Designing a minibinder against a Deinococcus iron-sulfur domain protein

The target is a divergent 4Fe-4S mono-cluster domain-containing protein from Deinococcus, possibly just one domain of it. The binder is a helical protein of 93 residues.

Target sequence: MAQRDYEGEGITIHWNSDICQHSGICARGLASVFQPKERPWIKIENGTAQEISAVIDQCPSKALAYTLK

Starting binder: SEEEEEREEATVIIYWTVPEAFRETGSVEAAARLAVSYQLGAGLSRRIIRETLRAIRRDALNGGRSPSLRTAFRGISLETIIRLADIQIELLR

Predicted complex (target, then binder):
Amino acid sequence: MAQRDYEGEGITIHWNSDICQHSGICARGLASVFQPKERPWIKIENGTAQEISAVIDQCPSKALAYTLK
Amino acid sequence: SEEEEEREEATVIIYWTVPEAFRETGSVEAAARLAVSYQLGAGLSRRIIRETLRAIRRDALNGGRSPSLRTAFRGISLETIIRLADIQIELLR
């Protein structure tokens, strides 16, 4: 299973590339964090736990998830 | 591994840059050149970019029914997706 974790302050992002549908919702909703022209494409330090969790809740594929700390 | 991480990120970058470039330019050739410049600028290897594009091409040839292709390439014909992939693969040989 190809899951990557991105550790941030107050939040961990879980990304499962195998089920990602590439909707672009996260990149359009929080471009400071989700930067699909860059590597790494998730710059977790650029958003708050509240901003990140709010945009991930809109992700239709569940490829992105999070754990609050 | 670093190679597996690169492949995972390549899918994100390519599924974003290719249809975005086409929507911005309206030209298959211009979009392919622009998308490749973003992909190389992000530090992806030519080999992994070609592998990812071949997979997209295969999906489009098989009717384009995957959720990823339908979502990311919404509004772009399967023929156009195949042409975009082919031009980019040629640019990366």
């Amino acid at each position: 299973m190809a899951q990557r974790d991105y550790e941030g302050e107050g939040i961990t992002i879980h990304w499962n590339s195998d089920i990602c549908q590439h909707s672009g919702i996260c990149a359009r909703g929080l471009a400071s964090v989700f930067q699909p022209k860059e590597r790494p494409w998730i710059k977790i330090e650029n958003g708050t736990a509240q901003e990140i969790s709010a945009v991930i809740d809109q992700c239709p594929s569940k490829a992105l998830a999070y754990t609050l700390k | 591994s670093e190679e597996e991480e690169e492949r995972e990120e390549a899918t994100v970058i390519i599924y974003w840059t290719v249809p975005e470039a086409f929507r911005e330019t309206g030209s298959v050739e211009a979009a392919a050149r622009l998308a490749v410049s973003y992909q190389l600028g992000a530090g992806l290897s030519r080999r992994i970019i070609r592998e990812t594009l071949r997979a997209i091409r295969r999906d489009a040839l098989n009717g384009g029914r995957s959720p990823s292709l339908r979502t990311a390439f919404r509004g772009i014909s399967l023929e156009t997706i195949i042409r975009l992939a082919d031009i980019q693969i040629e640019l990366l040989r």

The site is mostly loop, spanning target Cys20 to Gly24 and Pro36 to Trp41, with Arg4 and Trp15 on strands and Ser17, Ala27 and Arg28 in helices. The binder meets it mainly with its first helix, supported by its second and fourth.

All structures here, and all verdicts on binding, are computed rather than measured. Each trial mutates the best design so far, the reference, and is compared with it.

The first trial changes glutamate 8 to aspartate and tryptophan 16 to phenylalanine, both in the first helix. For this binder, the pair is predicted to be binding-neutral. Asp8 keeps the salt bridge to target Arg4 and adds a hydrogen bond to target Ser17. The smaller Phe16 still covers target Pro36 and Lys37 but loses Gly24, Ala27 and Arg28. Gains and losses may cancel, and the starting design remains the reference.

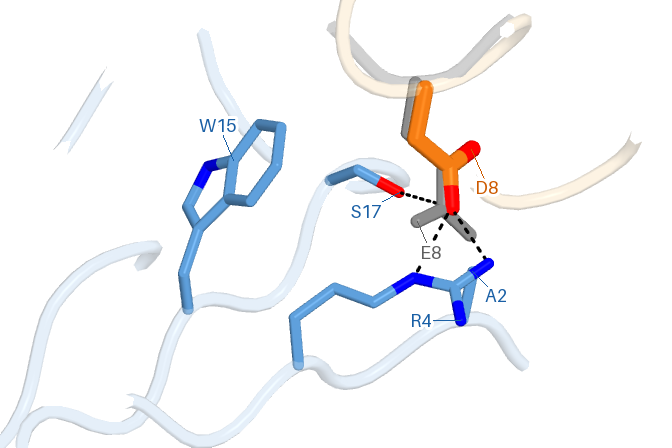
Glutamate 8 to aspartate near target Arg4, Trp15 and Ser17, with the old side chain gray, the new one orange and target residues blue. In every panel, a dashed line is a polar contact in that particular model; the text goes by what most predictions agree on, which may be fewer bonds.

Next come glutamate 5 to arginine, tyrosine 38 to glutamine and threonine 71 to valine. With these installed, the binder is expected to prove superior. Arg5 leans more closely against target Arg4 despite their like charges. Gln38, in the second helix, keeps contact with target Lys37, as does Val71, in the fourth, with target Ser23. Binder Glu2 also gains a salt bridge to target Arg39. No single mutation can take the credit, and all three enter the reference.

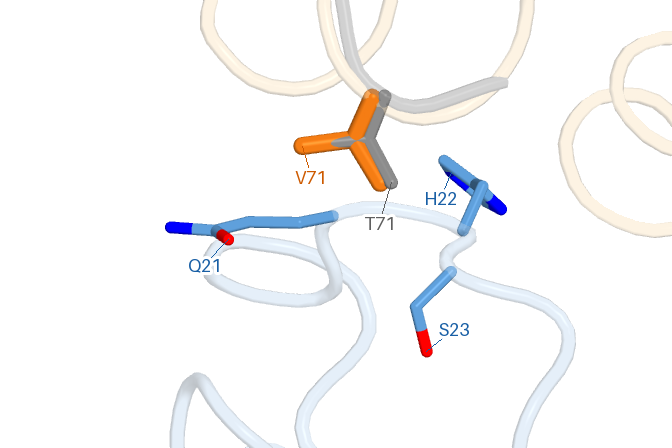
Threonine 71 to valine, with target Gln21, His22 and Ser23.

The third trial changes threonine 11 to serine and glutamine 38 back to tyrosine. I'd call this neutral for predicted binding. Either residue at 11 only grazes target His22, and either at 38 rests against target Lys37. This hints that glutamine contributed little to the previous gain. Neither mutation is kept.

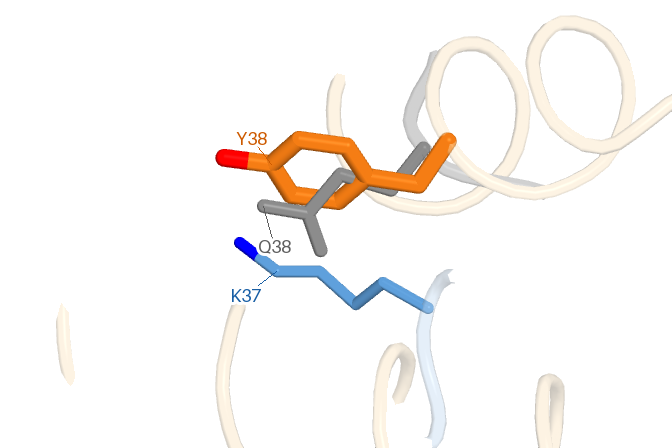
Glutamine 38 to tyrosine beside target Lys37.

For the variant with arginine 5 to glutamate, valine 12 to threonine and serine 68 to alanine, the interface is predicted to bind far worse. The model cannot place this binder reliably, so there are no new contacts to read. Threonine could bring a hydroxyl into the hydrophobic patch of target Trp15, Pro36 and Trp41, and alanine lacks the hydroxyl with which Ser68 presumably bonds to the backbone of target Cys20. Any of the three could be responsible.

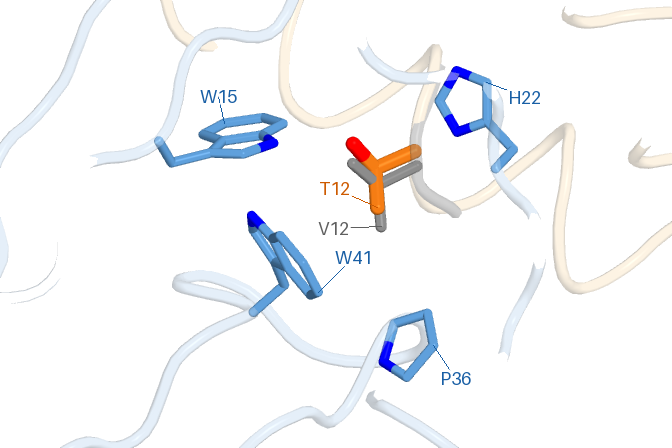
Valine 12 to threonine among target Trp15, His22, Pro36 and Trp41.

The glutamine 38 to glutamate change, made alone, helps predicted binding. The side chain still lies along target Lys37, but now forms a salt bridge with it. Adding a complementary charge at essentially the same size is the likely explanation. Glu38 joins the reference.

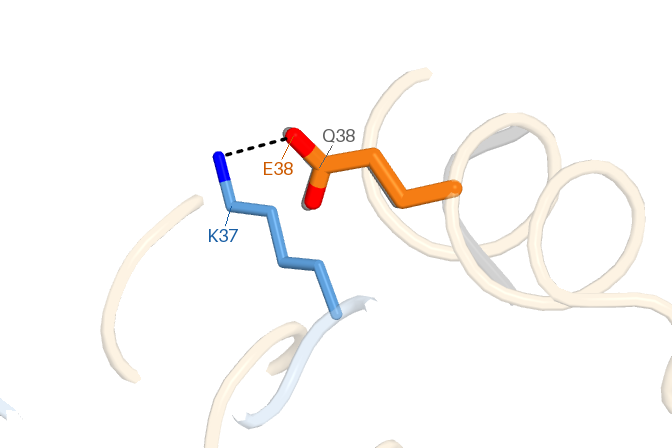
Glutamine 38 to glutamate beside target Lys37.

For this binder, combining threonine 17 to aspartate, proline 67 to alanine and alanine 72 to glutamine is predicted to hinder binding severely. No trustworthy complex emerges. In the reference, Pro67 sits against target Gln21, while binder Thr17 and Ala72 are peripheral. Losing the rigid proline or crowding the target loop with glutamine could matter, but the effects cannot be separated.

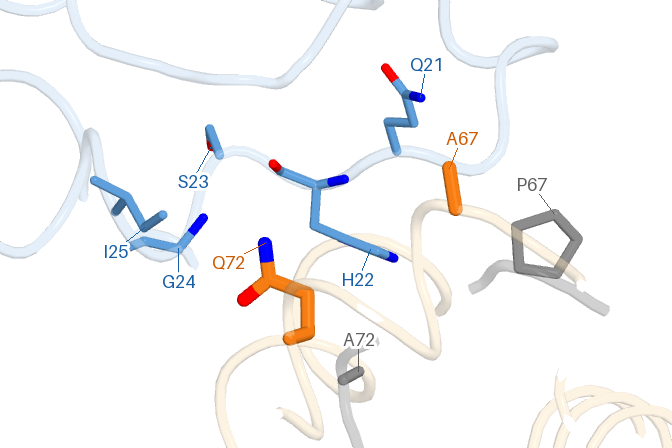
Alanine 72 to glutamine and proline 67 to alanine along target Gln21 to Ile25.

With glutamate 4 to leucine and threonine 11 to arginine installed, the model expects a superior binder. Like their predecessors, Leu4 only brushes target Arg4 and Arg11 only brushes target His22. Binder Glu8 gains a hydrogen bond to target Ser17, so the benefit may be indirect, perhaps through how the first helix sits. Both mutations pass into the reference.

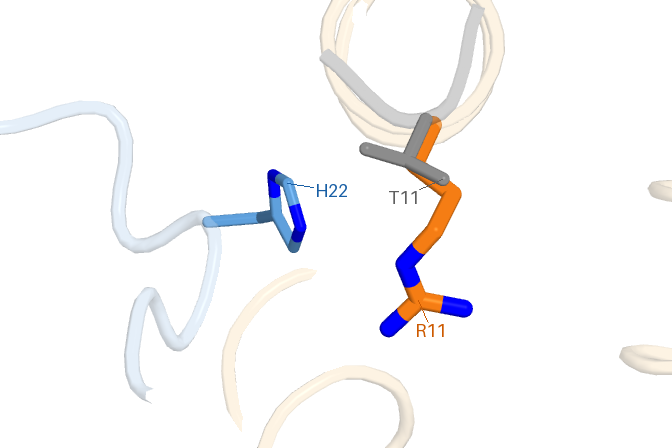
Threonine 11 to arginine near target His22.

I'd call glutamate 8 to serine with valine 71 to threonine a heavy loser for predicted binding. Ser8 touches target Trp15 but gives up the salt bridge to Arg4 and the hydrogen bond to Ser17. Thr71 meets target Ser23 as valine did. The lost polar contacts make position 8 the likelier cause, though it is not isolated.

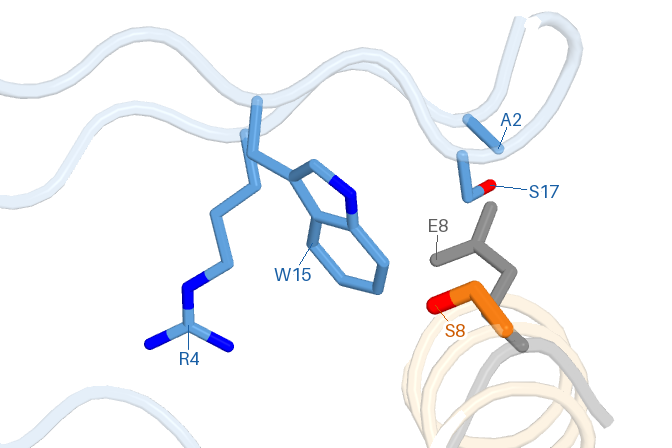
Glutamate 8 to serine, with target Ala2, Arg4, Trp15 and Ser17.

For the variant carrying arginine 5 to threonine, glutamate 6 to phenylalanine and valine 12 to isoleucine, the modelled interface binds much worse. Thr5 largely withdraws from target Arg4, Phe6 stays at the fringe of target Arg39, and Ile12 keeps valine's hydrophobic partners. A new salt bridge between binder Glu20 and target Arg28 does not rescue the combination.

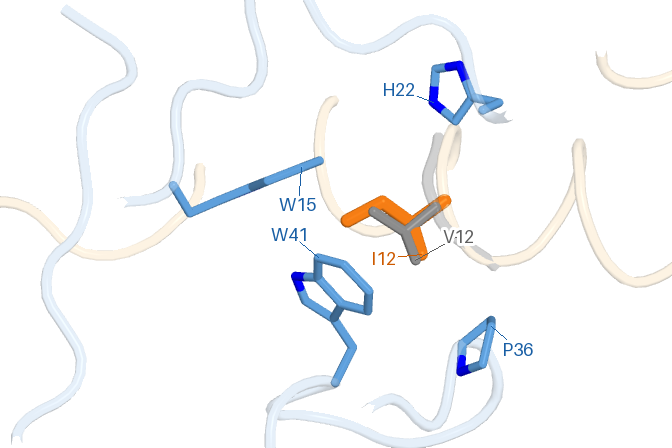
Valine 12 to isoleucine, with target Trp15, His22, Pro36 and Trp41.

Changing isoleucine 13 to valine and serine 68 to isoleucine hurts predicted binding badly. The shorter Val13 no longer reaches target Arg39. Ile68 loses the hydrogen bond to the target's Cys20 backbone, and both it and binder Pro67 lose their hold on target Gln21. Separate parts of the interface loosen together, so the blame may be shared.

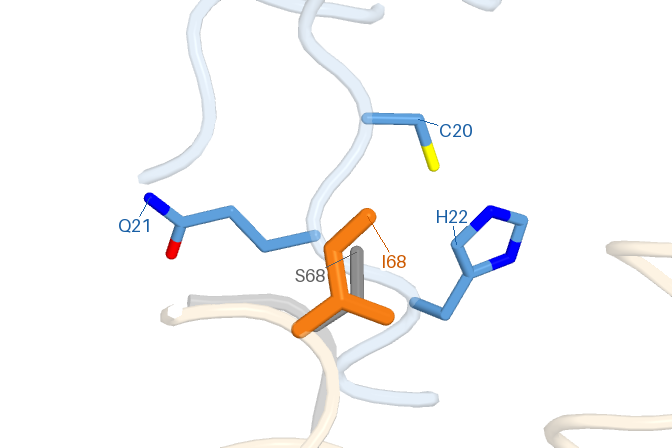
Serine 68 to isoleucine beside target Cys20, Gln21 and His22.

For this binder, glutamate 8 to glutamine is computed to be binding-neutral. The amide replaces the salt bridge to target Arg4 with a hydrogen bond, keeps the bond to Ser17 and touches Trp15. Together with the aspartate and serine variants, this suggests that bonding to these polar partners matters more than charge. The reference keeps Glu8.

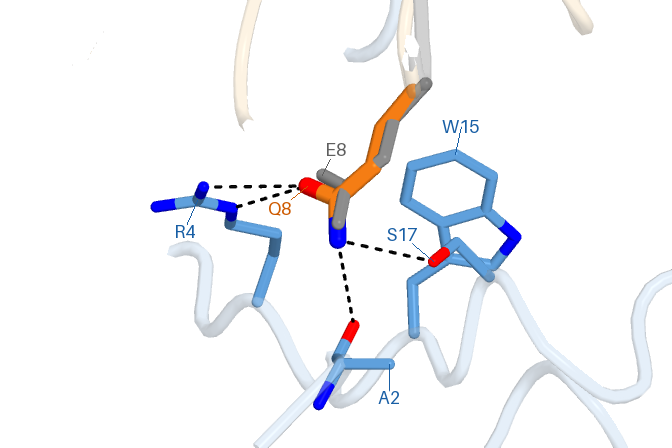
Glutamate 8 to glutamine, with target Ala2, Arg4, Trp15 and Ser17.

With glutamate 6 to glutamine installed, the binder is predicted to be far inferior. Both side chains make only glancing contact with target Arg39, and binder Arg5 is no longer close in charge contact with target Arg4. These contacts do not explain so large a loss, though longer-range attraction between the acid and the arginine-bearing site might contribute.

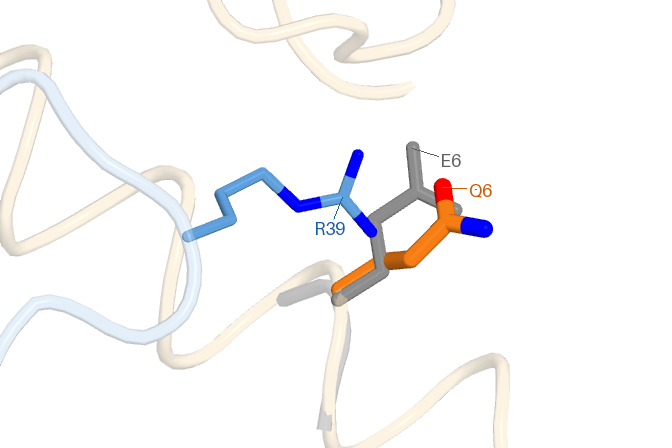
Glutamate 6 to glutamine near target Arg39.

I'd call serine 68 to tryptophan a major loser for modelled binding. The indole lies against target Gln21 and His22, but the hydrogen bond to the Cys20 backbone disappears. As the alanine and isoleucine variants also hinted, this spot seems to need a small hydrogen-bonding side chain, for which bulk is no substitute.

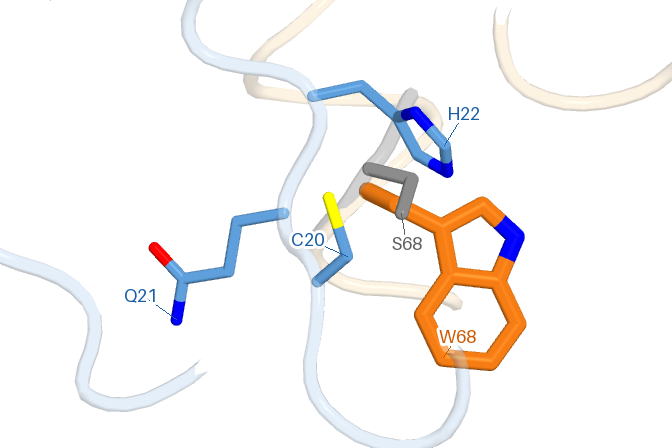
Serine 68 to tryptophan beside target Cys20, Gln21 and His22.

For the valine 71 to histidine variant, the interface is expected to bind worse. His71 keeps target Ser23 and adds Gln21, while binder Ser68 and Arg11 engage target His22. Extra contact brings no benefit here, perhaps because the larger, polar ring disturbs the fit against the loop.

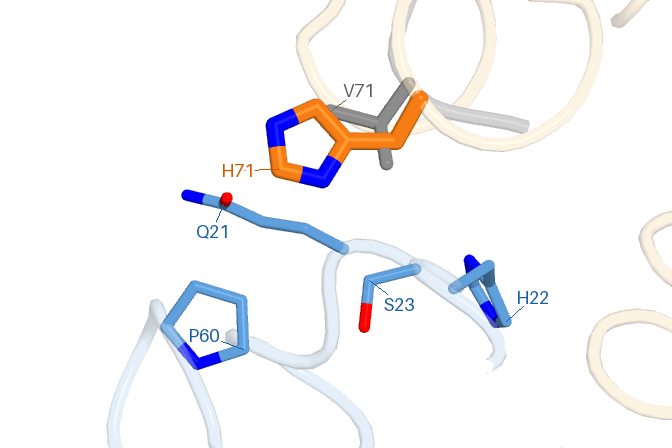
Valine 71 to histidine, with target Gln21, His22, Ser23 and Pro60.

Changing leucine 4 to glutamine, arginine 5 to leucine and alanine 42 to methionine sharply hurts predicted binding. Gln4 remains peripheral, and Leu5 still touches target Arg4. Met42, in the second helix, reaches target Lys37 and Glu38 and makes a backbone hydrogen bond to Arg39. Nothing in these contacts accounts for the drop.

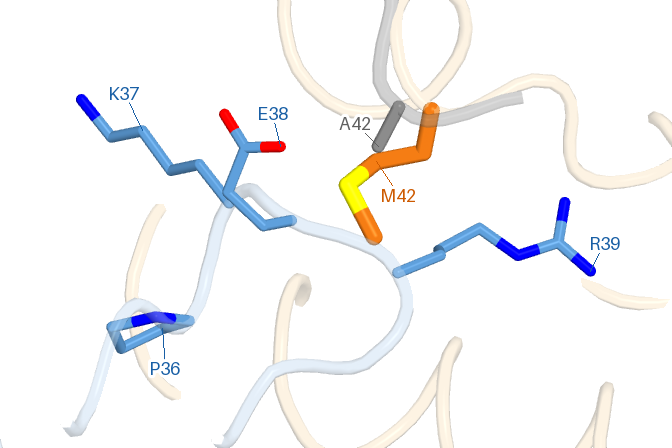
Alanine 42 to methionine, with target Pro36, Lys37, Glu38 and Arg39.

For this binder, arginine 11 to isoleucine is predicted to hinder binding greatly, even though isoleucine sits more closely against target His22. Threonine, serine and arginine all stayed at the margin of that ring, so I suspect this position prefers a polar residue that does not press on it.

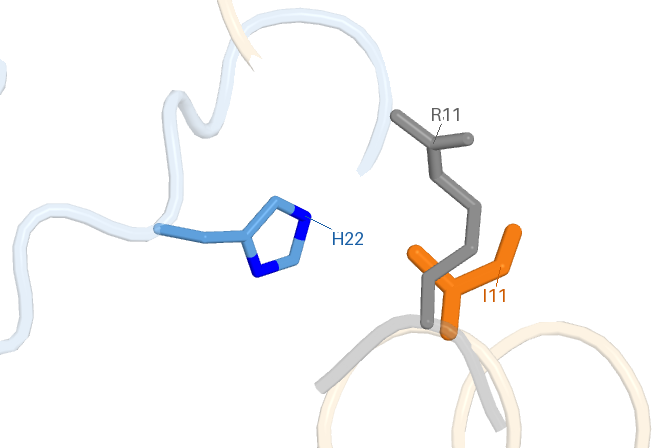
Arginine 11 to isoleucine beside target His22.

With arginine 74 to lysine installed, the model gives an equivalent binder. Arg74, in a binder loop, lies near the like charge of target Arg28, whereas lysine makes no lasting target contact. Any repulsion relieved is apparently minor, and arginine stays.

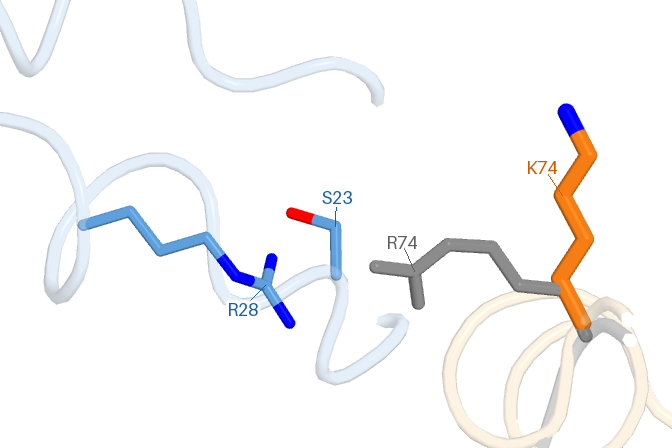
Arginine 74 to lysine, with target Ser23 and Arg28.

I'd call valine 12 to isoleucine, now on its own, a big loser for predicted binding. The partners remain target Trp15, Pro36 and Trp41, and binder Ala42 even gains a backbone hydrogen bond to target Arg39. I infer a snug pocket with no room for another carbon. This mutation could also account for the earlier loss in the combination containing it.

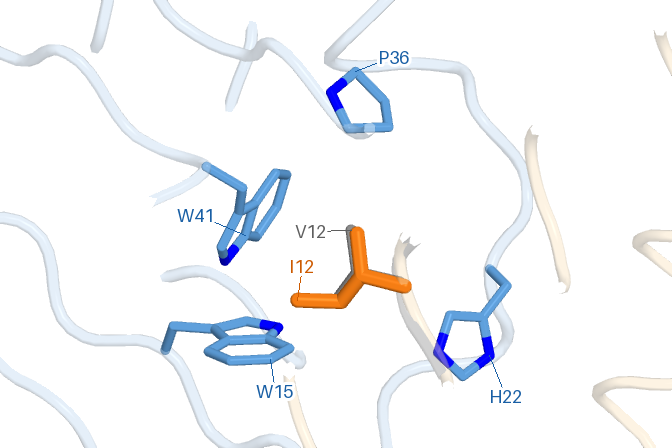
Valine 12 to isoleucine among target Trp15, His22, Pro36 and Trp41.

For the variant with isoleucine 13 to serine, glutamate 38 to alanine and valine 71 to alanine, the computed interface binds far worse. Ser13 loses target Arg39, and Ala38 loses target Lys37 along with the salt bridge, while Ala71 still touches target Ser23. The first two are the natural suspects, but their shares are unknown.

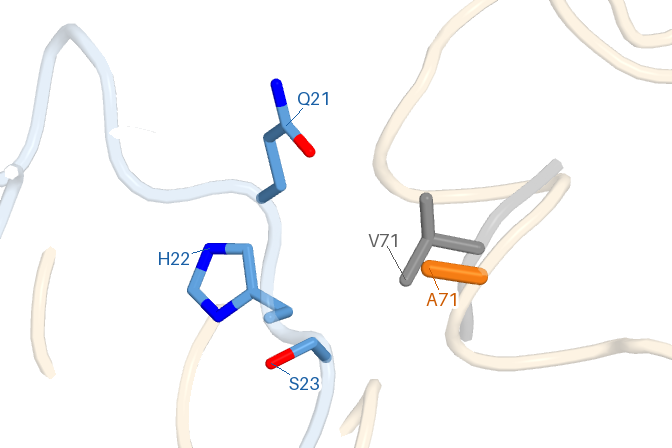
Valine 71 to alanine, with target Gln21, His22 and Ser23.

The best design is the reference set in the seventh trial. It differs from the start by Leu4, Arg5, Arg11, Glu38 and Val71, and is predicted to bind far better, with a confidently modelled interface.

Final binder: SEELREREEARVIIYWTVPEAFRETGSVEAAARLAVSEQLGAGLSRRIIRETLRAIRRDALNGGRSPSLRVAFRGISLETIIRLADIQIELLR

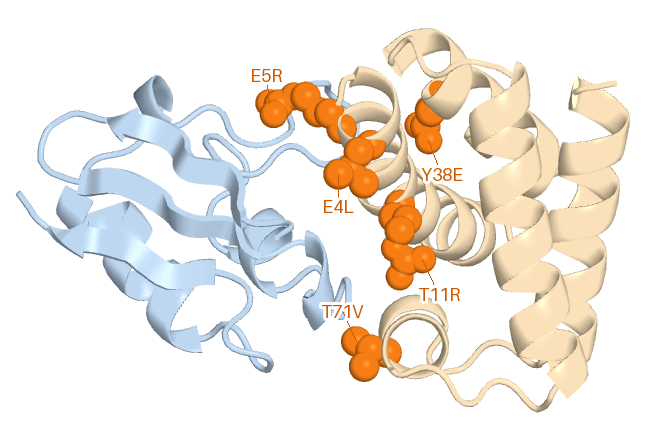
The final complex, with the target pale blue, the binder pale orange and side chains that differ from the start as orange spheres.

The predictions favor a binder that fits valine at position 12 against target Trp15, Pro36 and Trp41, and serine at 68 against the target's Cys20 backbone. They favor glutamate at 38 for target Lys37, an acid or amide at 8 for target Arg4 and Ser17, and glutamate at 6 despite its slight contact. Position 11 does well with arginine, and 71 with compact valine. Arg5, Ile13 and Pro67 look worth keeping, though they were only changed in combinations, and Trp16 tolerated a smaller aromatic in one paired trial. Binder Glu9 and Leu44 against target Arg39, and Tyr15 against target His22, complete the interface but were never varied.

What the predictions disfavor is extra bulk at 12, 68 or 71, isoleucine at 11 and loss of the charge at 6. On this target, several mutations that added contact still lowered predicted binding.